Redesigning a nanobody against phosphoglycerate mutase, one round at a time

The target is phosphoglycerate mutase from Lachnospiraceae, and the sequence shown may be one domain of it. The binder is a nanobody, a single antibody domain that grips mostly through three loops, CDR1 to CDR3.

Target sequence: MKIFIMRHGETDFNQAHRLQGQKDIPLNENGRDQARLAAEEFRQRGILFNRVISSPLFRARETAKIVSRQEDMEIFNSLMEIDFGRYEGIKYEDIDENMRNFFHDPQKFIPMRKMESYTHLFERISHFLDWLKQLEGEGNLLILSHGAAIHAMMNQIYQLKLYDFWKQPIGNCGYFVVEIQDGQFRVVEENFRDGKNNYLKK

Starting nanobody: EVQLVESGGGLVQTGGSLRLSCTASGSISDFLVMGWYRQVPGTQYELVAGILDDDETTYEDSVKGRFTISRDNAKNTLYLQMNSLKPEDTGMYYCAGLRRGAKRFSWGQGTQVTVSS

The predicted pose of the binder on its target:
Amino acid sequence: MKIFIMRHGETDFNQAHRLQGQKDIPLNENGRDQARLAAEEFRQRGILFNRVISSPLFRARETAKIVSRQEDMEIFNSLMEIDFGRYEGIKYEDIDENMRNFFHDPQKFIPMRKMESYTHLFERISHFLDWLKQLEGEGNLLILSHGAAIHAMMNQIYQLKLYDFWKQPIGNCGYFVVEIQDGQFRVVEENFRDGKNNYLKK
Amino acid sequence: EVQLVESGGGLVQTGGSLRLSCTASGSISDFLVMGWYRQVPGTQYELVAGILDDDETTYEDSVKGRFTISRDNAKNTLYLQMNSLKPEDTGMYYCAGLRRGAKRFSWGQGTQVTVSS
């Protein structure tokens, strides 16, 4: 079983460089085009998805629908983006030093303004990944989630330190592919859609 | 600008305790968050413990169960109680905080903690 872990397509908040957490922002038209291109790339490779899992947020669900060409999907609240709390919607250029630390120096970050902590994000993502490891079957599984949530998955799957949480950026409709071998994740493909730094290419 | 002044550092043996204090020139109730940071020379600063304006706390994993952050708004003072000290806790400890409406942390000058074997 190959598991495709993908970030949703572009939204207007992404284009405007605004912090986007659990506010239910839809894809913009470029985001839909990104998803259509990903769907065509998978079709050309003969990749069909037996199972689709998504965050409940509309931008993830719409991306999942377009990429998989399916309406039927399973929803997991644990796949939602980090809750930015009262930081939600603030432009990146206007963030305070604490929020700058969140992106650039994670070990210095203090969760405030009702924002979700790294610890809580890691906990809910860890529970999801533990569930995912227990799945049996063949074929291709598509998982749609968000930037920080996928980085939390990468942190565990690639065994990264907190300092390296943001080291490999993931673009809209960027993804990576894992298999489960002996109860462990093994990365078999990377297409981060912004990255020149691929962990597989060393 | 609010001034932060640390005190209570010093030399202590492994297994010992210290209590750090950070006194503010203004009201600490104006801070959204305050924290203690530490630095070993030649390394980056790291968060040790943080406390929010609603008293919710955050701790680095290596100090959980050993260190306790607290504050006394009436005395405009932030505390760090450090118990079961280890040589790896040695470093310069800084008090810092982010005031409402500020973009940057206010920082103290630091107090040295040295834990001997």

Residues are numbered straight along each chain, not by an antibody scheme. Every structure and every binding outcome here is computed; nothing has been measured, so whether any of these designs really binds is unknown.

The site on the target has two characters. One side is acidic and polar, with D94, D96, E97, N98 and N101. The other runs from Q107 and K108 through the greasy stretch I110, P111 and M112 to the basic pair R113 and K114. In the starting model, the binder's CDR1 residues L32 and V33 lie against M112, and V33 also reaches I110. L52 in CDR2 covers M112 too. Framework residues Y37, Y45 and L47 attend to K108, Q107 and I110. In CDR3, L98 rests on D96, the K103 side chain hydrogen-bonds to the backbone of D94, and F105 lies on E97 and N98 while its own backbone hydrogen-bonds to E97.

Each round tests one or two swaps against the parent sequence, meaning the best design so far.

1. The first round pairs M to Y at position 34, in CDR1, with R to K at position 104, in CDR3. In the parent sequence M34 only grazes the target's I110, and R104 sits lightly near E97. If we make both swaps, does the binder hold onto the target any differently? Result: Yes, it is predicted to lose hold, and the parent sequence stays. The model no longer settles on a binding arrangement, so there are no new contacts to read. R to K keeps the positive charge near E97, so the added bulk of tyrosine may be the trouble, but the pair can't be separated here.

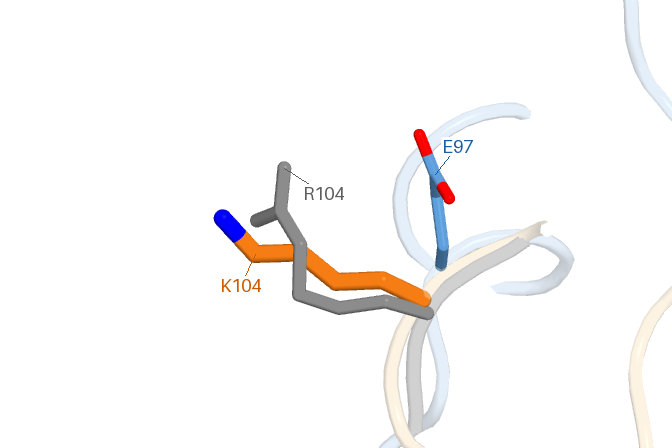
Close-up of R to K at position 104 beside the target's E97, with the old side chain in gray, the new one in orange and the target in blue. Dashes in these pictures mark polar contacts in a single prediction; only those that persist from model to model count as bonds in the text.

2. Position 98 is in CDR3, where the parent's L98 lies against the target's D96. The swap is L to H. Does it do anything to binding at all? Result: Yes, the prediction is that it weakens it, so the parent sequence is kept. No trustworthy arrangement comes out of the model. Histidine is more polar than leucine, which may suit this spot less well.

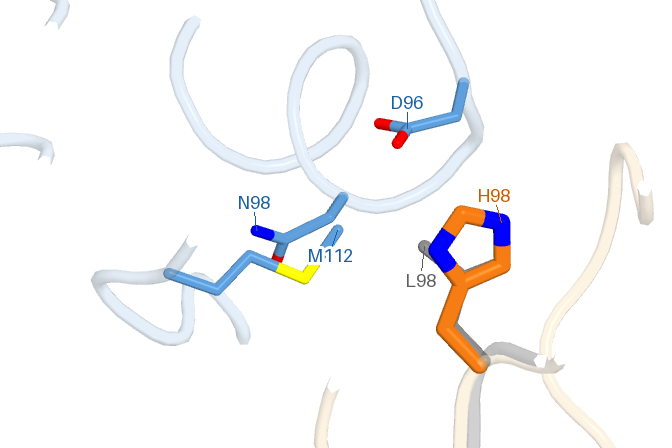
Close-up of L to H at position 98, with the target's D96, N98 and M112.

3. Two swaps come together: V to N at position 33, in CDR1, and K to R at position 103, in CDR3. V33 lies on the target's I110 and M112. K103 hydrogen-bonds through its side chain to the backbone of D94 and pairs backbone to backbone with E97. How would the two change the binder's engagement with the target? Result: They are predicted to weaken it, and the parent sequence stands. The binding arrangement is lost with any confidence in it. Asparagine is a polar side chain facing a greasy patch, a plausible cost, though the arginine swap could also contribute.

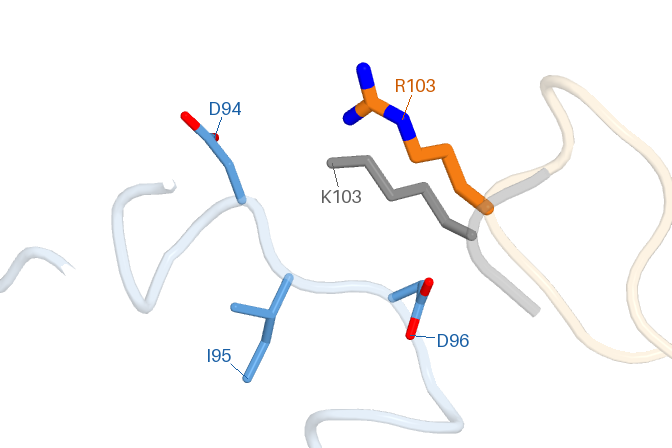
Close-up of K to R at position 103, laid onto the earlier design's pose, with the target's D94, I95 and D96.

4. Position 50 opens onto the greasy stretch from CDR2. The parent's G50 has no side chain and only brushes the target's I110. Kindly let me know what you would expect G to F to do to the strength of binding, if anything. Result: It probably strengthens it, by prediction, and this design becomes the parent sequence. F50 now covers I110 and P111, and L32 reaches R113. In exchange, Y37 lets go of K108 and L47 loses its backbone pairing with Q107. The likely gain is hydrophobic surface where glycine offered none.

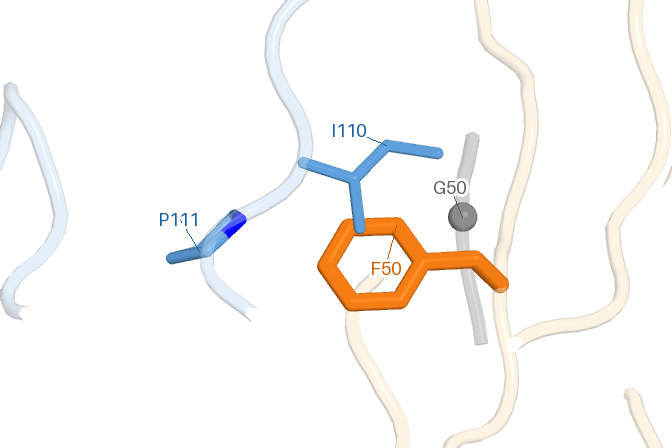
Close-up of G to F at position 50, with the target's I110 and P111.

5. The next pair is F to V at position 50 and A to N at position 102, in CDR3. F50 covers the target's I110 and P111, while A102 barely meets D96. Would ordering this double variant give me a better binder than I have now? Result: No, the prediction is an equivalent binder, and the parent sequence is retained. V50 still lies on I110 but no longer on P111, and N102 touches D96 as lightly as before. L47 loses I110, and K103 trades its hydrogen bond at D94 for simple packing there. Valine is smaller but still hydrophobic, which may be why little changes.

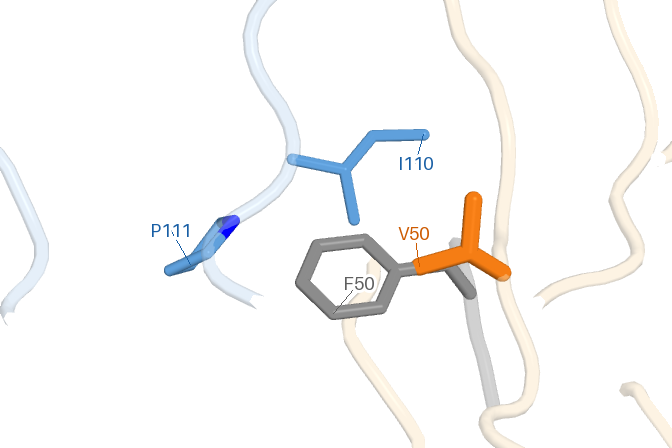
Close-up of F to V at position 50, with the target's I110 and P111.

6. F105, in CDR3, lies across the target's E97, N98 and I110, and its backbone hydrogen-bonds to E97. The swap is F to K. If we make it, does the binder hold onto the target any differently? Result: Yes, it is predicted to lose hold by a wide margin, so the parent sequence remains. The model finds no dependable way to dock this variant. Lysine could in principle attract E97, but it gives up the aromatic surface, and that loss probably matters more.

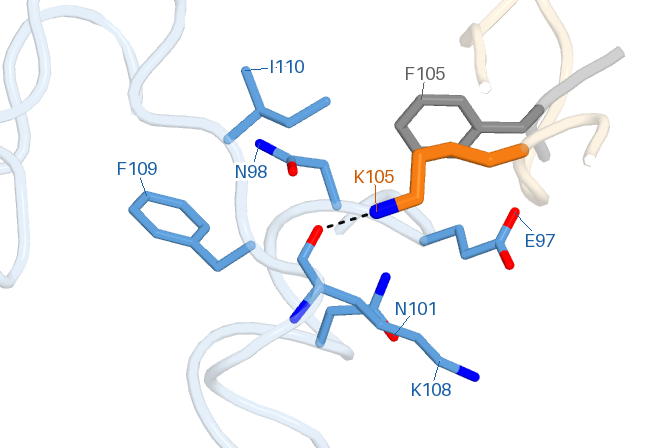
Close-up of F to K at position 105, with the target's E97, N98, N101, K108, F109 and I110.

7. This round combines L to I at position 52, in CDR2, with A to E at position 102, in CDR3. L52 covers the target's M112, and A102 has only light contact with D96. Do these swaps do anything to binding at all? Result: Yes, they are predicted to strengthen it, and the double variant becomes the parent sequence. I52 still covers M112, and E102 still barely meets D96. The visible changes are elsewhere: Y37 regains its hydrogen bond and packing at K108, Y45 also packs there, and L32 leaves R113. The contacts don't say which swap is responsible.

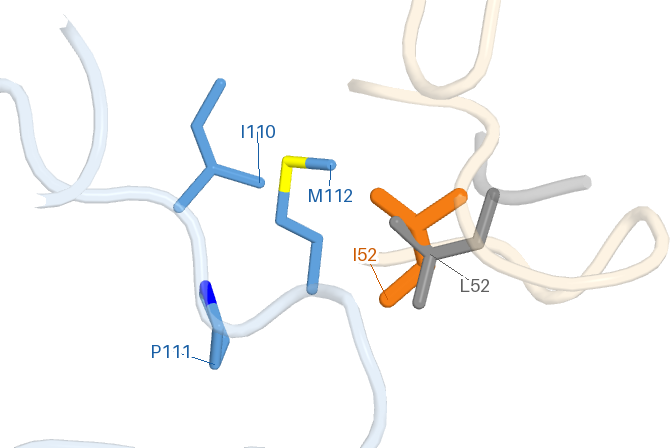
Close-up of L to I at position 52, with the target's I110, P111 and M112.

8. Position 50 returns, with F to M, alongside R to L at position 104. F50 lies on the target's I110, and R104 sits lightly near E97. How would these swaps change the binder's engagement with the target? Result: They are predicted to weaken it severely, and the parent sequence is unchanged. No reliable arrangement survives. Leucine removes a positive charge near an acidic residue and methionine removes an aromatic ring; either could hurt, and this round can't tell them apart.

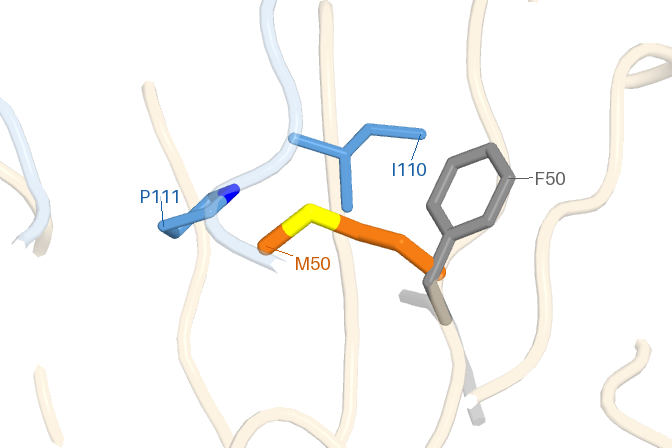
Close-up of F to M at position 50, with the target's I110 and P111.

9. Two CDR3 swaps come together: L to M at position 98 and R to K at position 104. L98 lies on the target's D96 and M112, and R104 has a light touch on E97. Kindly let me know what you would expect them to do to the strength of binding, if anything. Result: They probably strengthen it, by prediction, and the pair is carried forward in the new parent sequence. M98 keeps both of its neighbors, and K104 stays lightly placed by E97. Both swaps conserve character, hydrophobic for hydrophobic and positive for positive, but the contacts don't explain the gain.

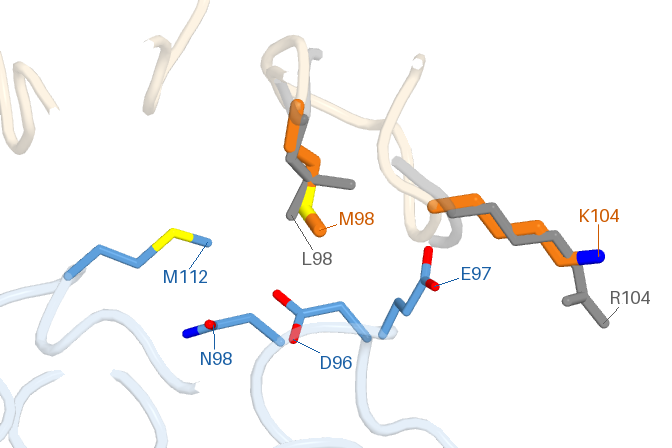
Close-up of L to M at position 98 and R to K at position 104, with the target's D96, E97, N98 and M112.

10. M98 now covers the target's D96 and M112. The swap is M to Q, similar in length but polar. Would ordering it give me a better binder than I have now? Result: No, a worse binder is predicted, and the parent sequence stays. Q98 makes a hydrogen bond to D96 but no longer packs on M112. The new bond probably doesn't repay the lost hydrophobic contact.

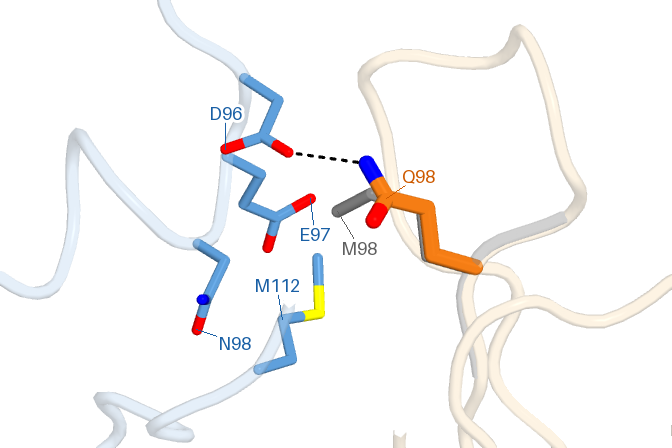
Close-up of M to Q at position 98, with the target's D96, E97, N98 and M112.

11. K104 sits lightly beside the target's E97. The swap is K to E, which reverses the charge. If we make it, does the binder hold onto the target any differently? Result: Not really; the prediction is about the same as before, and the parent sequence is kept. E104 is now close to E97, a like charge, but it also forms a salt bridge with the target's R100. Elsewhere the binder's D54 forms one with K114. Repulsion and attraction may roughly cancel.

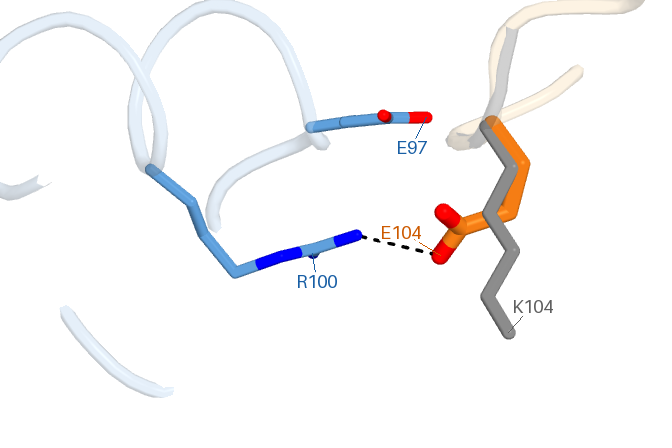
Close-up of K to E at position 104, with the target's E97 and R100.

12. F50 lies on the target's I110. The swap is F to G, which removes the side chain. Does it do anything to binding at all? Result: Yes, it is predicted to weaken it, and the parent sequence holds. G50 makes no lasting contact. L47 pairs with Q107 again, I52 reaches I110 and T58 reaches P111, but D53 loses its contacts with M112 and R113. Those gains apparently don't make up for the missing hydrophobic side chain.

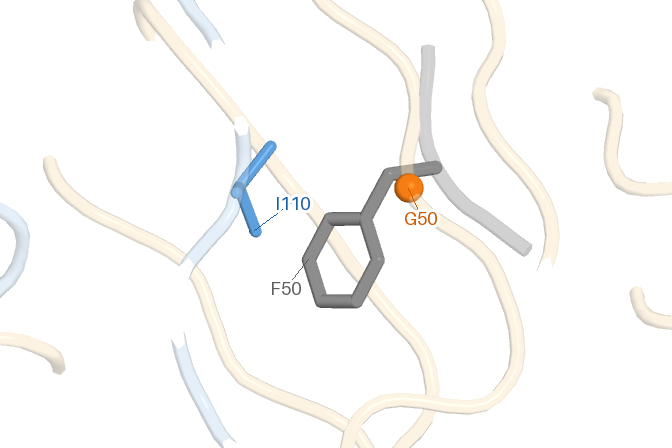
Close-up of F to G at position 50, with the target's I110.

13. Both phenylalanines change at once: F to Q at position 50 and F to Y at position 105. F50 lies on the target's I110; F105 covers E97, N98 and I110, with its backbone bonded to E97. How would this change the binder's engagement with the target? Result: It is predicted to weaken it greatly, and the parent sequence is not replaced. The modelled complex has no arrangement worth trusting. Glutamine puts a polar group against isoleucine, a likely cost, but the share due to tyrosine is unknown.

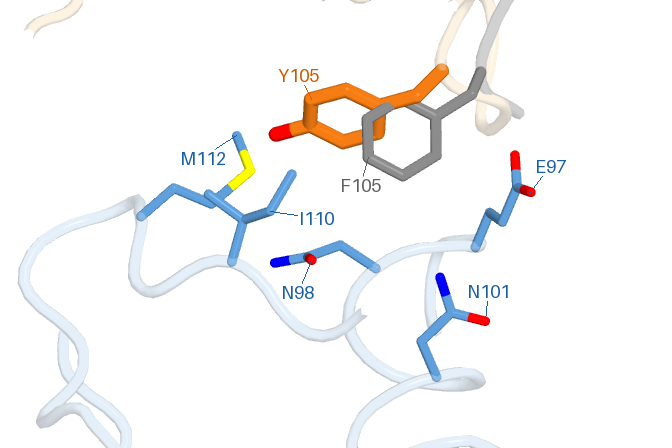
Close-up of F to Y at position 105, with the target's E97, N98, N101, I110 and M112.

14. Here I to L at position 52 joins K to E at position 104. I52 covers the target's M112, and K104 is lightly placed near E97. Kindly let me know what you would expect the pair to do to the strength of binding, if anything. Result: It probably weakens it, by prediction, so the parent sequence continues. L52 still covers M112, E104 again sits between E97 and R100, and F50 adds P111, while D53 loses M112 and R113. The glutamate alone was about neutral in round 11, so the leucine, or the combination, is the likelier cause.

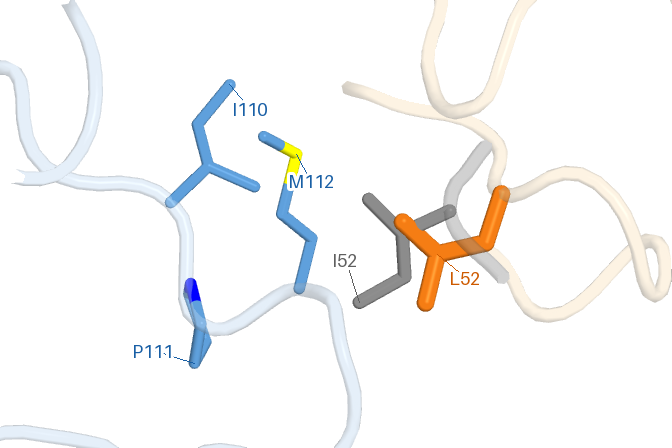
Close-up of I to L at position 52, with the target's I110, P111 and M112.

15. At position 50, where F50 lies on the target's I110, the swap is F to W, a larger aromatic. Would ordering it give me a better binder than I have now? Result: No, a much worse binder is predicted, and the parent sequence stays. W50 actually touches more, covering both I110 and P111, but D53 loses its packing on M112 and R113 and its hydrogen bond to the backbone of R113. The extra size may be more than this spot tolerates.

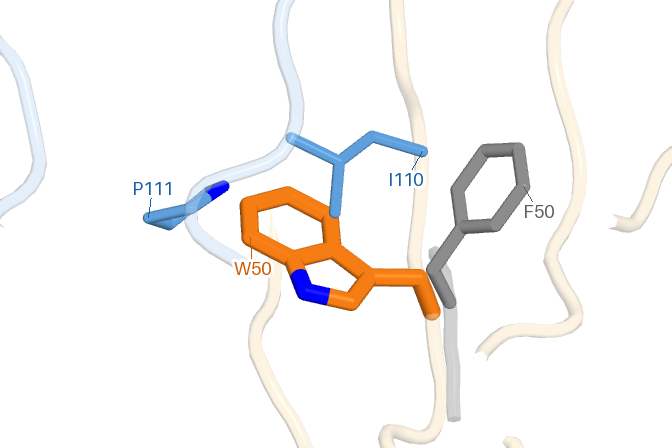
Close-up of F to W at position 50, with the target's I110 and P111.

16. Two neighbors in CDR3 change: K to S at position 104 and F to N at position 105. K104 lightly meets the target's E97, and F105 covers E97, N98 and I110. If we make both swaps, does the binder hold onto the target any differently? Result: Yes, it is predicted to lose hold badly, and the parent sequence survives. The model can't place the variant with confidence. Asparagine lacks the aromatic surface of phenylalanine, a probable factor, though serine also removes a charge.

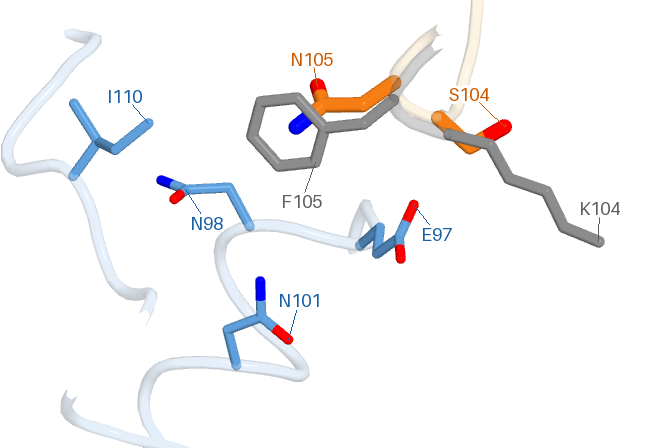
Close-up of F to N at position 105 and K to S at position 104, laid onto the earlier design's pose, with the target's E97, N98, N101 and I110.

17. T58, near the end of CDR2, only grazes the target's I110. The swap is T to M, longer and more hydrophobic. Does it do anything to binding at all? Result: Yes, it is predicted to strengthen it, and this variant becomes the parent sequence. M58 now packs on P111, probably adding hydrophobic contact that the small, polar threonine did not supply.

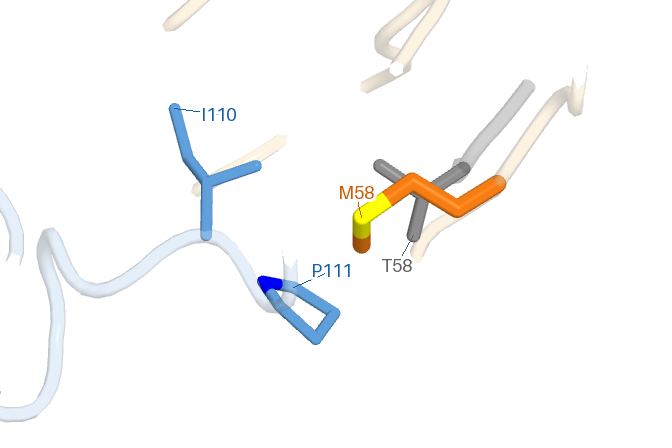
Close-up of T to M at position 58, with the target's I110 and P111.

That last design is the overall best, predicted to be far better than the start, with a confidently modelled interface. It carries six swaps: G50F, L52I, T58M, L98M, A102E and R104K.

Final nanobody: EVQLVESGGGLVQTGGSLRLSCTASGSISDFLVMGWYRQVPGTQYELVAFIIDDDETMYEDSVKGRFTISRDNAKNTLYLQMNSLKPEDTGMYYCAGMRRGEKKFSWGQGTQVTVSS

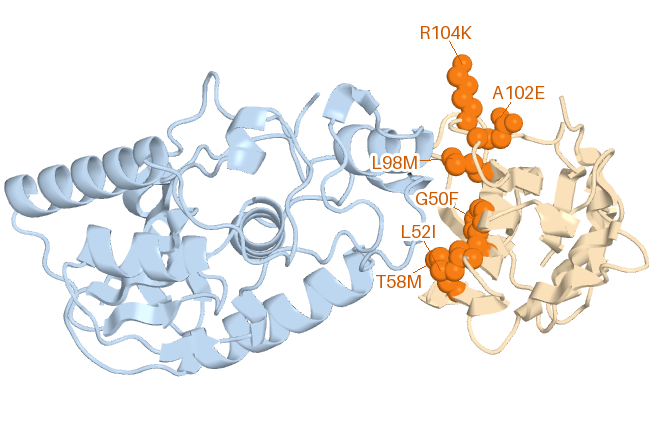
The whole final complex, with the target in pale blue, the binder in pale orange and the side chains that differ from the start as orange spheres.

What does this target want from a binder? The predictions favor hydrophobic side chains over its I110, P111 and M112. At position 50 phenylalanine is the best choice tried: glycine offers too little and tryptophan does much worse despite its contacts. Valine, tested with a second swap, came out about even. Methionine at 58 helps by covering P111. Position 52 wants a hydrophobic residue over M112, perhaps isoleucine rather than leucine, though both tests there included another swap. V33 also covers this patch, and its one polar replacement failed alongside a change at 103.

On the acidic side, F105 looks essential: lysine alone was far worse, and tyrosine and asparagine each failed in company. Position 98 favors methionine or leucine over histidine or glutamine, even though glutamine can bond to D96. K103 is worth keeping for its links to D94 and E97, though arginine was never tried there alone. Position 104 is more forgiving, since lysine and glutamate came out about equal, while uncharged leucine and serine appeared only in failed pairs. Glutamate at 102 arrived with isoleucine at 52, so its own value is unproven.

The main things to avoid are polar side chains facing the greasy patch, and judging a swap by its own contacts alone. Tryptophan at 50 gained a neighbor and still fared far worse, as D53 lost its hold near R113.